# Reading an antibody interface with a sulfur carrier protein

The starting design is an antibody Fv, a pair of heavy and light variable domains, set against the molybdopterin synthase sulfur carrier subunit from Marinomonas. Every structure here is a computer prediction, and every outcome is calculated from the modelled interface rather than measured.

Target: MAKIKVVYFASIKEMLGKDSEVIELDASLSVSDLKERLASQYAQPELASSKTKAAIDQEFARDGDIIDPLSVTEVAFFPPVTGG

Starting design: VH: EVQLQQSGPELVKPGASVKISCKASGYTFADHAMHWVKQSHGKSLEWVGYTFLAPDHAGYNQKFKSKATLTLDNSSRTAYMELRSLTSEDSAVYYCVRIHRSSSGKTTFYWGQGTTLTVSS VL: DIKMTQSPSSMYASLGERVTITCKASQGISNVLSWFQQKPGKSPKTLIYRASNLDDGVPSRFSGSGSGQDYSLTISSLEYEDMGIYYCLQHNNKPYTFGAGTKLELK

Backbone model:
């Protein structure tokens, strides 16, 4: 099992009541898969929305991008940015 | 090709502030963080922190949190590091660094050429 | 903060000699470790990423190994162009931390 840090910003942080956590992964999964897992865990369906944006190790990520727990250290979730 | 071009050398007096720039080309600037590294006179390198446009965030090494302000401007593809209340301990070469991780797990480091800061009375 | 203890701090070696430089992390870093070479007046250049992977254009005499807390960089047969300062970097945990460096000089 590998550990990754998940960081939450702005309304996502407020929705979950925390700014970060460590999760354990035993296999690669997509960004959308992780969103669905967390949405189920916290009973917060908005977290699985395509409007919830993600970054992998400080690079913008799309829902189909793969999180490989052997090479990824941090994933961030945040609302849509407003320009800049 | 990825290029990071830093502003030129600075000679400043103690107590002043300085703003070092790092202009990027060859990639989608808004999608990647810019990291900053300090090198003091052939000593170990120290990570200062990073800026990231989405979600418009800067993260700091606690050692530098009261010293440095990291910003970026997407329209000019330029990252900035402002250092305030300068002392001789701030004299160093400062690098901007892009750290890119491919889908295959390859990690590539792109370094700017460095900016020499000299704080002298 | 994760302390990276790099050894030796400096060394002299002869052409053709096998050279090993080590970095020990104060806690596990999951192979998220890179090795750099720095020449005077130049920016650092990546040699190894993710503990054991050779970066593009780096000669095959360089290799990296290790896991957990213990990592090493090996030059199988030292060449004149290999002189410089070598650094490790862990970038698994923020703040990212470098080893203190190893100055490699020709004997």
């Amino acid at each position: 099992m590998a550990k990754i840090k998940v960081v939450y910003f702005a309304s996502i942080k407020e929705m979950l009541g925390k700014d970060s956590e460590v999760i354990e992964l035993d296999a690669s999964l997509s960004v959308s898969d992780l969103k669905e897992r967390l949405a189920s865990q916290y009973a917060q369906p908005e977290l699985a929305s395509s409007k919830t944006k993600a970054a992998i190790d400080q690079e913008f990520a799309r829902d189909g991008d793969i999180i490989d727990p052997l090479s990824v250290t941090e994933v961030a979730f945040f609302p849509p940015v407003t320009g800049g | 090709e990825v290029q990071l071009q830093q502003s030129g050398p600075e000679l400043v007096k103690p107590g002043a502030s300085v703003k070092i720039s790092c202009k990027a080309s060859g990639y989608t600037f808004a999608d990647h963080a810019m990291h900053w590294v300090k090198q003091s006179h052939g000593k170990s390198l120290e990570w200062v922190g990073y800026t990231f446009l989405a979600p418009d965030h800067a993260g700091y090494n606690q050692k530098f949190k009261s010293k440095a302000t990291l910003t970026l401007d997407n329209s000019s593809r330029t990252a900035y590091m402002e250092l305030r209340s300068l002392t001789s301990e701030d004299s160093a070469v400062y690098y901007c660094v892009r750290i890119h991780r491919s889908s295959s797990g390859k990690t590539t480091f792109y370094w700017g050429q460095g900016t020499t800061l000299t704080v002298s009375s | 903060d994760i302390k990276m203890t790099q050894s030796p701090s400096s060394m002299y070696a002869s052409l053709g000699e096998r050279v090993t430089i080590t970095c020990k992390a104060s806690q596990g870093i999951s192979n998220v470790l890179s090795w750099f070479q720095q020449k005077p007046g130049k920016s650092p250049k990546t040699l190894i990423y993710r503990a054991s992977n050779l970066d593009d254009g780096v000669p095959s005499r360089f290799s990296g190994s290790g896991s957990g807390q213990d990592y090493s960089l090996t030059i199988s047969s030292l060449e004149y162009e290999d002189m410089g300062i070598y650094y490790c970097l862990q970038h698994n945990n923020k703040p990212y931390t470098f080893g203190a460096g190893t100055k490699l000089e020709l004997k």

Residues are numbered sequentially along each chain, not by an antibody scheme. The heavy chain's first binding loop, CDR-H1, lies along the target loop from Q58 to F60, where heavy D31 and A33 make backbone hydrogen bonds. CDR-H2 rests against target F9 and F78, and heavy R101 in CDR-H3 forms a salt bridge with target D57. The light chain meets target S71 and T73, and light K94 pairs with target E74.

Each design is made from, and compared with, the best one so far, called the reference.

## The acidic side chains of the target

What does light K94→R do in CDR-L3?

Prediction: The modelled interaction gets weaker, and the start remains the reference. Lysine forms a salt bridge with target E74. Arginine keeps the positive charge, but this variant cannot be placed with confidence, so there are no reliable contacts to explain the loss.

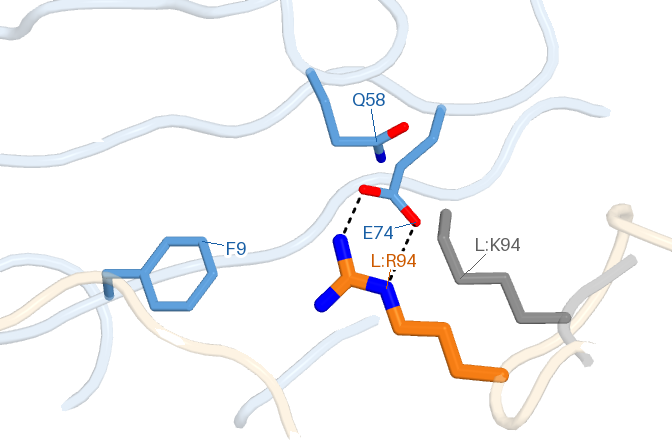
Light K94→R, with the old side chain in gray, the new one in orange, and target F9, Q58 and E74 in blue. Only one of the repeated predictions is pictured each time, with dashes for its possible hydrogen bonds; the text follows the consensus of the predictions, so the two can differ.

How does heavy H100→K fare in CDR-H3?

Prediction: The modelled interaction is about the same, so histidine stays. Lysine still lies against target E59 but lacks histidine's hydrogen bond to it, and heavy R101 loses its bond to the target S71 backbone. A positive charge near the glutamate may offset those losses.

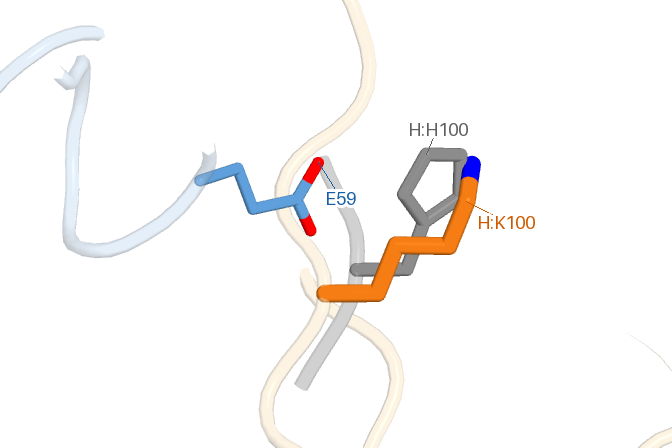
Heavy H100→K beside target E59.

## The aromatic patch and the neighbouring loops

What happens with heavy P55→A + light S30→Y, in CDR-H2 and CDR-L1?

Prediction: The modelled interaction gets stronger, and this design becomes the reference. Alanine touches target F9 and F78, as proline does, while neither serine nor tyrosine at light 30 holds a consistent contact. Nearby, heavy F52, A54 and D56 gain contacts with target F78, F60 and V81, respectively. Removing proline may let the loop settle onto this hydrophobic surface, but the effects of the two mutations cannot be separated.

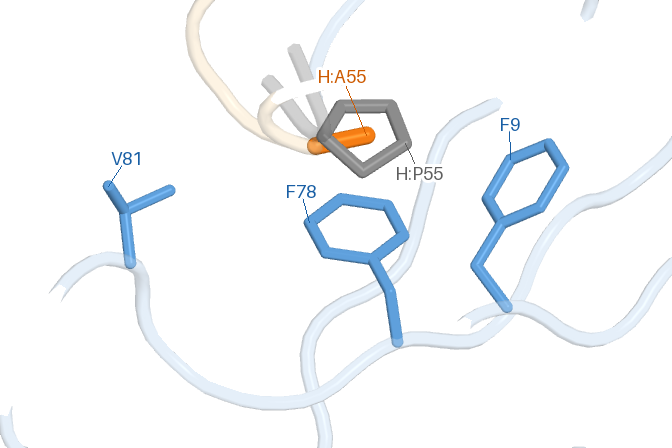
Heavy P55→A with target F9, F78 and V81.

What about heavy I99→P, at the base of CDR-H3?

Prediction: The modelled interaction strengthens, and proline is carried forward. Isoleucine has no lasting contact and proline only grazes target Q58, so the effect is probably indirect, perhaps through loop shape. Heavy H35 gains a hydrogen bond to target Q58, light R50 bonds to the target S71 backbone, and light Y30 reaches target K3. In exchange, heavy F52 leaves target F78 and heavy H100 loses its bond to target E59.

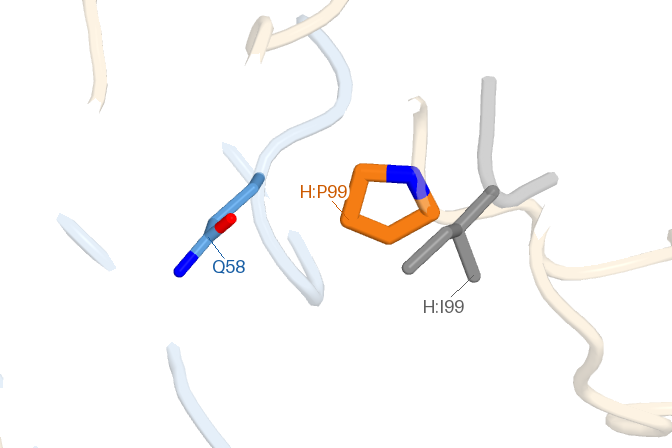
Heavy I99→P near target Q58.

How does the interface respond to heavy A55→W + heavy G105→N, in CDR-H2 and CDR-H3?

Prediction: The modelled interaction gets much weaker, and neither mutation is kept. Tryptophan retains the contacts with target F9 and F78 and adds target A76. Asparagine makes a backbone hydrogen bond with target S71, which glycine only brushes. Other contacts appear too, but heavy A54 leaves target F60, heavy R101 stops packing against target D57, and light R50 loses its bond to target S71. Either tryptophan's bulk or the loss of glycine's flexibility could strain the fit.

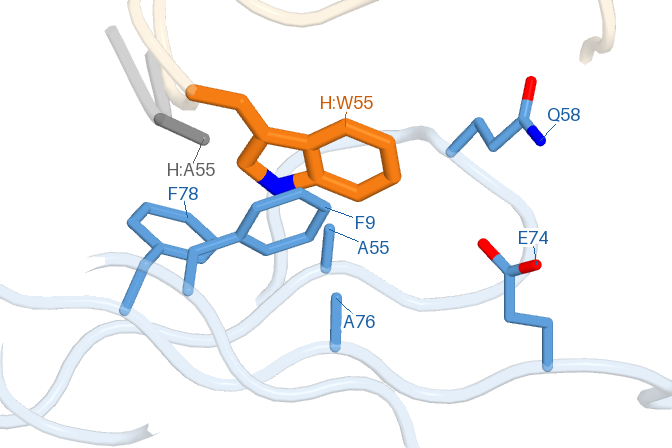
Heavy A55→W among target residues including F9, A76 and F78.

What does heavy A54→I change in CDR-H2?

Prediction: A stronger modelled interaction makes this the new reference. Alanine rests on target F60, whereas isoleucine reaches both F60 and F78. Its branched hydrocarbon side chain plausibly fills space between the aromatic rings and buries more nonpolar surface.

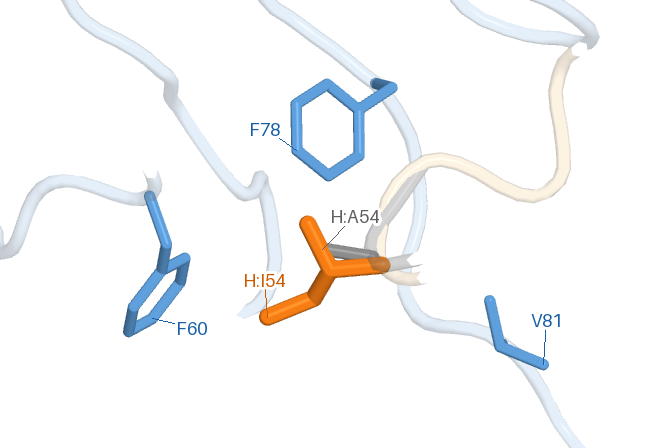
Heavy A54→I with target F60, F78 and V81.

Further along that loop, what comes of heavy D56→M + heavy H57→M?

Prediction: The modelled interaction weakens, so both are dropped. Heavy M56 sits more firmly on target V81 than aspartate does, and heavy M57 keeps histidine's contact with target F9. Elsewhere, heavy T107 gains a hold on target D57, but heavy R101 loses its salt bridge there, and both heavy R101 and light R50 lose hydrogen bonds to target S71. These polar losses may outweigh the added packing.

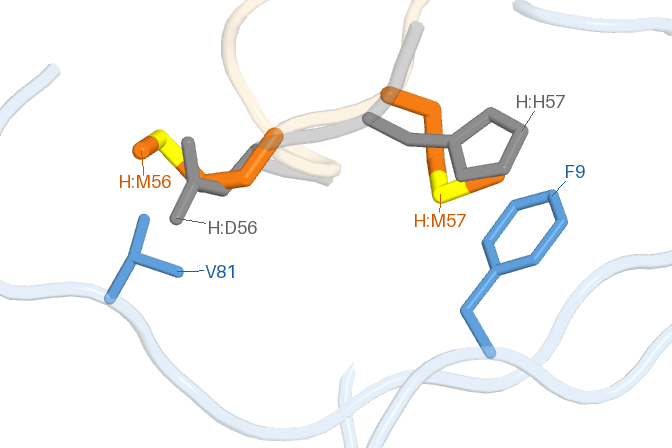
Heavy D56→M + heavy H57→M with target F9 and V81.

## The CDR3 loops and the target's charges

What does heavy H100→K do in the current reference?

Prediction: The modelled interaction holds roughly level, and the reference stands. Neither histidine nor lysine now keeps a regular contact with the target. Light R50 gains a hydrogen bond to the target V72 backbone, while heavy R101 loses packing on target D57 and its bond to target S71, changes that may cancel out.

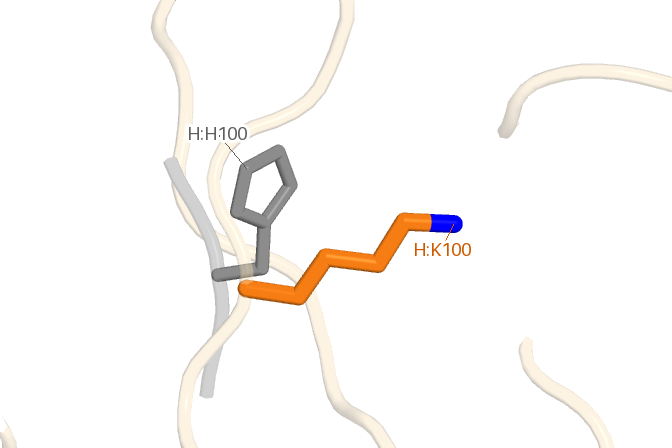
Heavy H100→K, with no target residue close enough to be drawn.

And how does light K94→R fare in this setting?

Prediction: The modelled interaction gets stronger, and arginine joins the reference. Both side chains form a salt bridge with target E74, so the contacts alone do not explain the gain, though arginine's broad guanidinium group may meet the carboxylate at a better angle. The same mutation is unfavourable in the starting design, which suggests that any such advantage depends on the mutations adopted since.

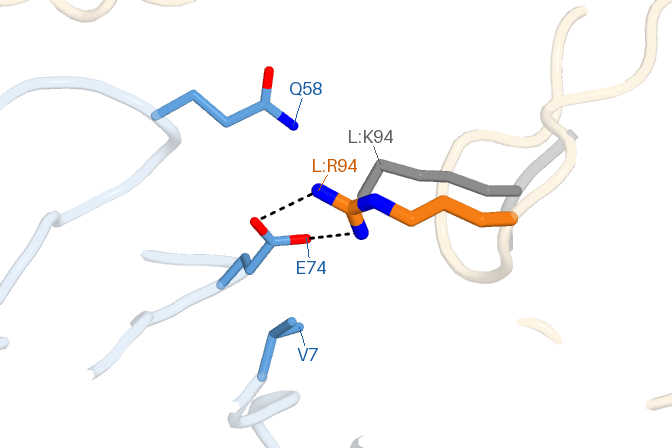
Light K94→R with target V7, Q58 and E74.

Next door, what is the effect of light N93→D?

Prediction: There is little change in the modelled interaction, and asparagine stays. Aspartate turns a glancing contact with target K5 into a salt bridge, while heavy D56 slips off target V81. The new charge pair may only just repay the cost of shedding its surrounding water.

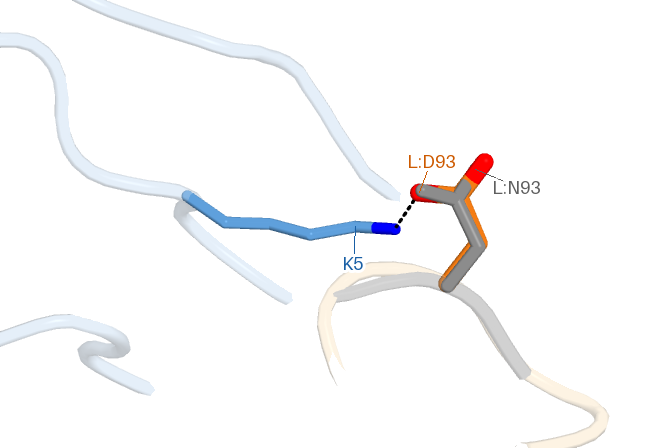
Light N93→D beside target K5.

## The target's D57–F60 loop and the light chain flank

What follows from heavy H32→L in CDR-H1?

Prediction: The modelled interaction becomes far weaker, so histidine is retained. Both residues lie against target E59, but leucine offers the carboxylate no polar partner, a likely source of the penalty. Heavy F52 also loses contact with target E59, and light R50 trades its bond to the target S71 backbone for bonds at target K3 and P69.

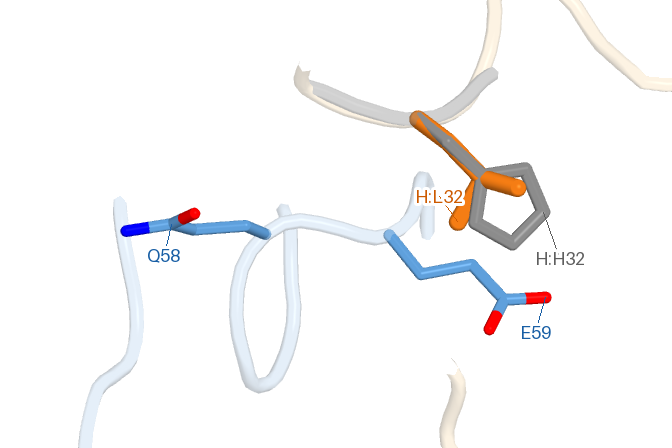
Heavy H32→L with target Q58 and E59.

How does heavy R101→T + light Y96→R play out across the CDR3 loops?

Prediction: The modelled interaction weakens sharply, and the pair is discarded. In the reference, heavy R101 lies against target I56, forms a salt bridge with target D57 and hydrogen bonds to target S71, while light Y96 bonds to target Q58. The variant's placement is uncertain. Threonine lacks arginine's reach and charge, but either mutation could be responsible.

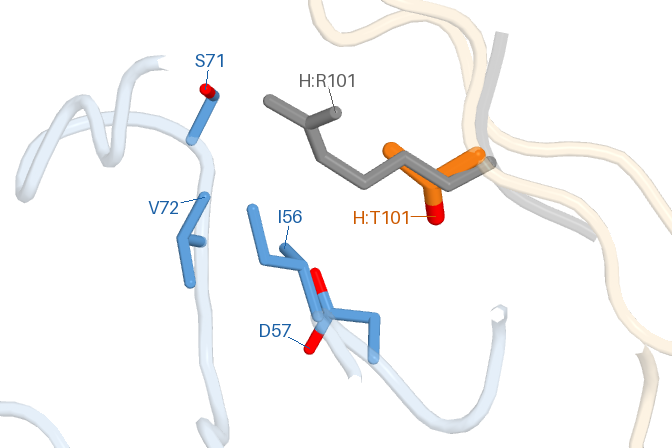
Heavy R101→T with target I56, D57, S71 and V72.

Over in CDR-L1, what does light Y30→K do?

Prediction: The result is a weaker modelled interaction, and tyrosine remains. Its ring covers target K3 and V22. Lysine still touches target K3 and bonds to its backbone, but gives up V22. Light N92 also loses its backbone bond to target K5, and packing on target T73 and V81 is reduced. A neutral ring probably suits this lysine-bearing strand better than another positive charge.

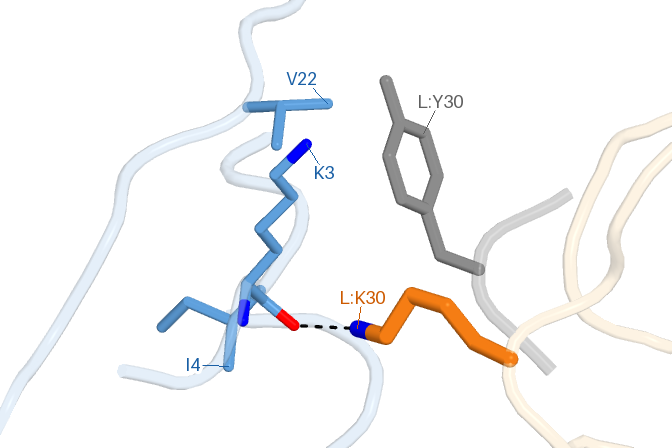
Light Y30→K with target K3, I4 and V22.

Back at the base of CDR-H3, what about heavy P99→Y?

Prediction: The modelled interaction gets weaker, leaving proline in place. Tyrosine presses against target D57, whereas proline merely skims target Q58. That proline is favoured over both isoleucine and tyrosine suggests that a compact, constrained residue matters more here than direct contact.

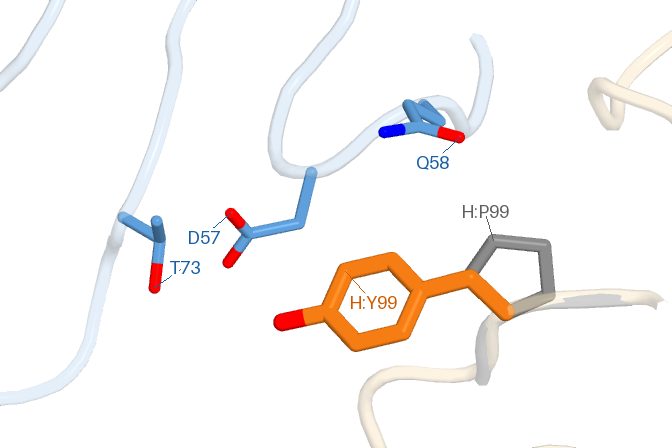
Heavy P99→Y with target D57, Q58 and T73.

What happens in CDR-H1 with heavy D31→W?

Prediction: The modelled interaction is essentially unchanged, and aspartate is kept. Both residues rest on target F60 and make the same backbone-to-backbone hydrogen bond with it. That bond needs no particular side chain, which may be why such different residues do equally well.

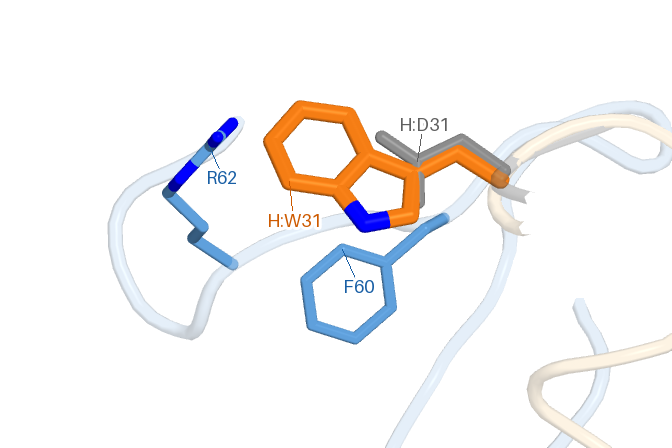
Heavy D31→W with target F60 and R62.

What is the outcome of heavy F52→R + light R50→L, in the CDR2 loops?

Prediction: A far weaker modelled interaction leaves the reference as it is. Heavy F52 normally sits against target A55, Q58 and E59, while light R50 bonds to the backbone of target L70 and S71 and touches target T73. No dependable arrangement emerges for the variant. Burying a charge where the ring sits, or removing arginine's hydrogen bond donors, could each be costly.

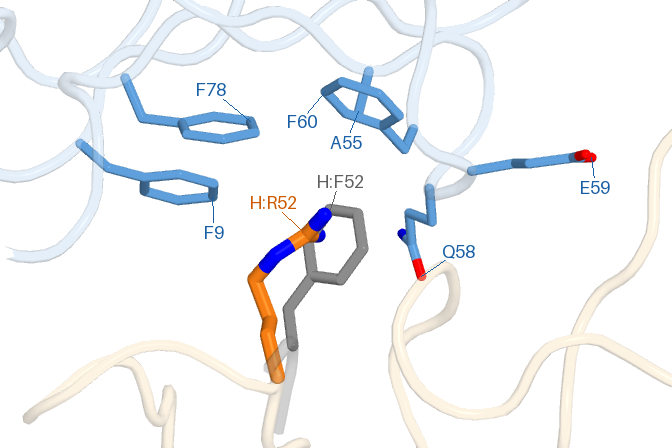
Heavy F52→R, laid onto the earlier design's pose, with target residues including A55, Q58 and E59.

What about heavy F52→M + heavy R101→F?

Prediction: The modelled interaction is much weaker, and neither is adopted. The new contacts are too uncertain to read. Methionine removes the flat ring beside target A55 and Q58, and phenylalanine cannot reproduce arginine's polar bonds to target D57 and S71. Neither position is changed alone, so their shares of the loss are unknown.

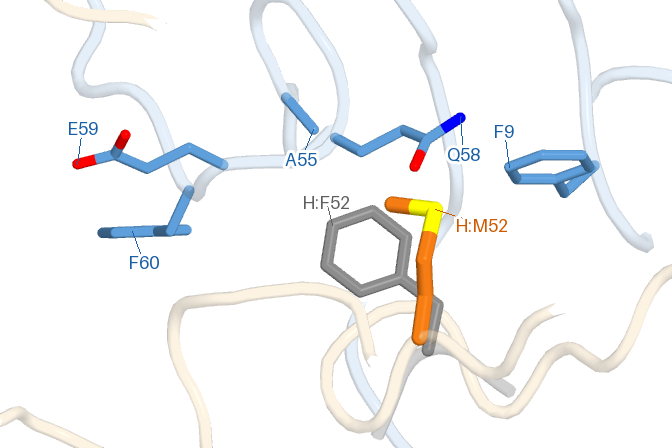
Heavy F52→M with target F9, A55, Q58, E59 and F60.

How does heavy H100→K + light N92→L fare in the CDR3 loops?

Prediction: The modelled interaction grows stronger, and both mutations are kept. Leucine preserves asparagine's backbone hydrogen bond to target K5 and adds packing, plausibly along that lysine's hydrocarbon stem. Heavy K100 just reaches target E59, where histidine has no stable contact. Heavy R101 gives up its salt bridge with target D57 and engages target E59, while heavy T107 bonds to target D57. Heavy F52 and D56 lose contact with target E59 and V81, respectively. The earlier neutral results for heavy H100→K point toward the leucine, but neither mutation is tested alone on this reference.

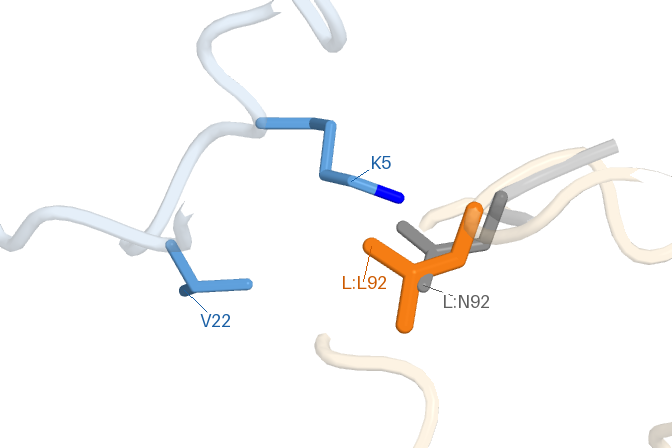
Light N92→L with target K5 and V22.

## The whole interface

This last design is the best overall, with a confidently predicted interface and a modelled interaction far stronger than the start's. It carries heavy A54→I + P55→A + I99→P + H100→K and light S30→Y + N92→L + K94→R.

Final design: VH: EVQLQQSGPELVKPGASVKISCKASGYTFADHAMHWVKQSHGKSLEWVGYTFLIADHAGYNQKFKSKATLTLDNSSRTAYMELRSLTSEDSAVYYCVRPKRSSSGKTTFYWGQGTTLTVSS VL: DIKMTQSPSSMYASLGERVTITCKASQGIYNVLSWFQQKPGKSPKTLIYRASNLDDGVPSRFSGSGSGQDYSLTISSLEYEDMGIYYCLQHLNRPYTFGAGTKLELK

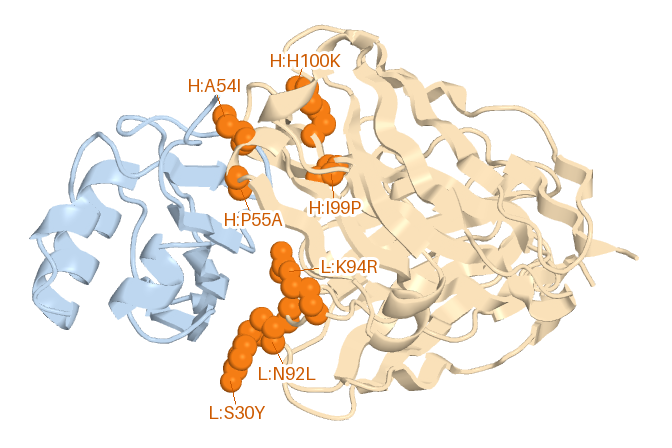
The final complex, with the target in pale blue, the binder in pale orange and side chains that differ from the start as orange spheres.

The predictions favour a binder that surrounds the target's D57–F60 loop with polar partners. Heavy D31 and A33 supply backbone hydrogen bonds, heavy H32 and R101 meet target E59, heavy H35 and light Y96 bond to target Q58, and heavy T107 and light Y49 bond to target D57. Proline is preferred at heavy 99, probably for loop shape.

Against target F9, F60 and F78, they favour hydrophobic side chains of modest size, with isoleucine at heavy 54 and alanine at heavy 55. On the light chain, the preferred set is tyrosine at 30 over target K3 and V22, leucine at 92 beside target K5 and, once the surrounding interface suits it, arginine at 94 facing target E74.

The predictions argue against leucine at heavy 32, tyrosine at heavy 99 and lysine at light 30. Paired mutations also suggest keeping the ring of heavy F52 and the arginines at heavy 101 and light 50, and avoiding great bulk at heavy 55. An added contact or salt bridge is not enough on its own to strengthen the modelled interaction, so each side chain is best judged along with what its neighbours gain and lose.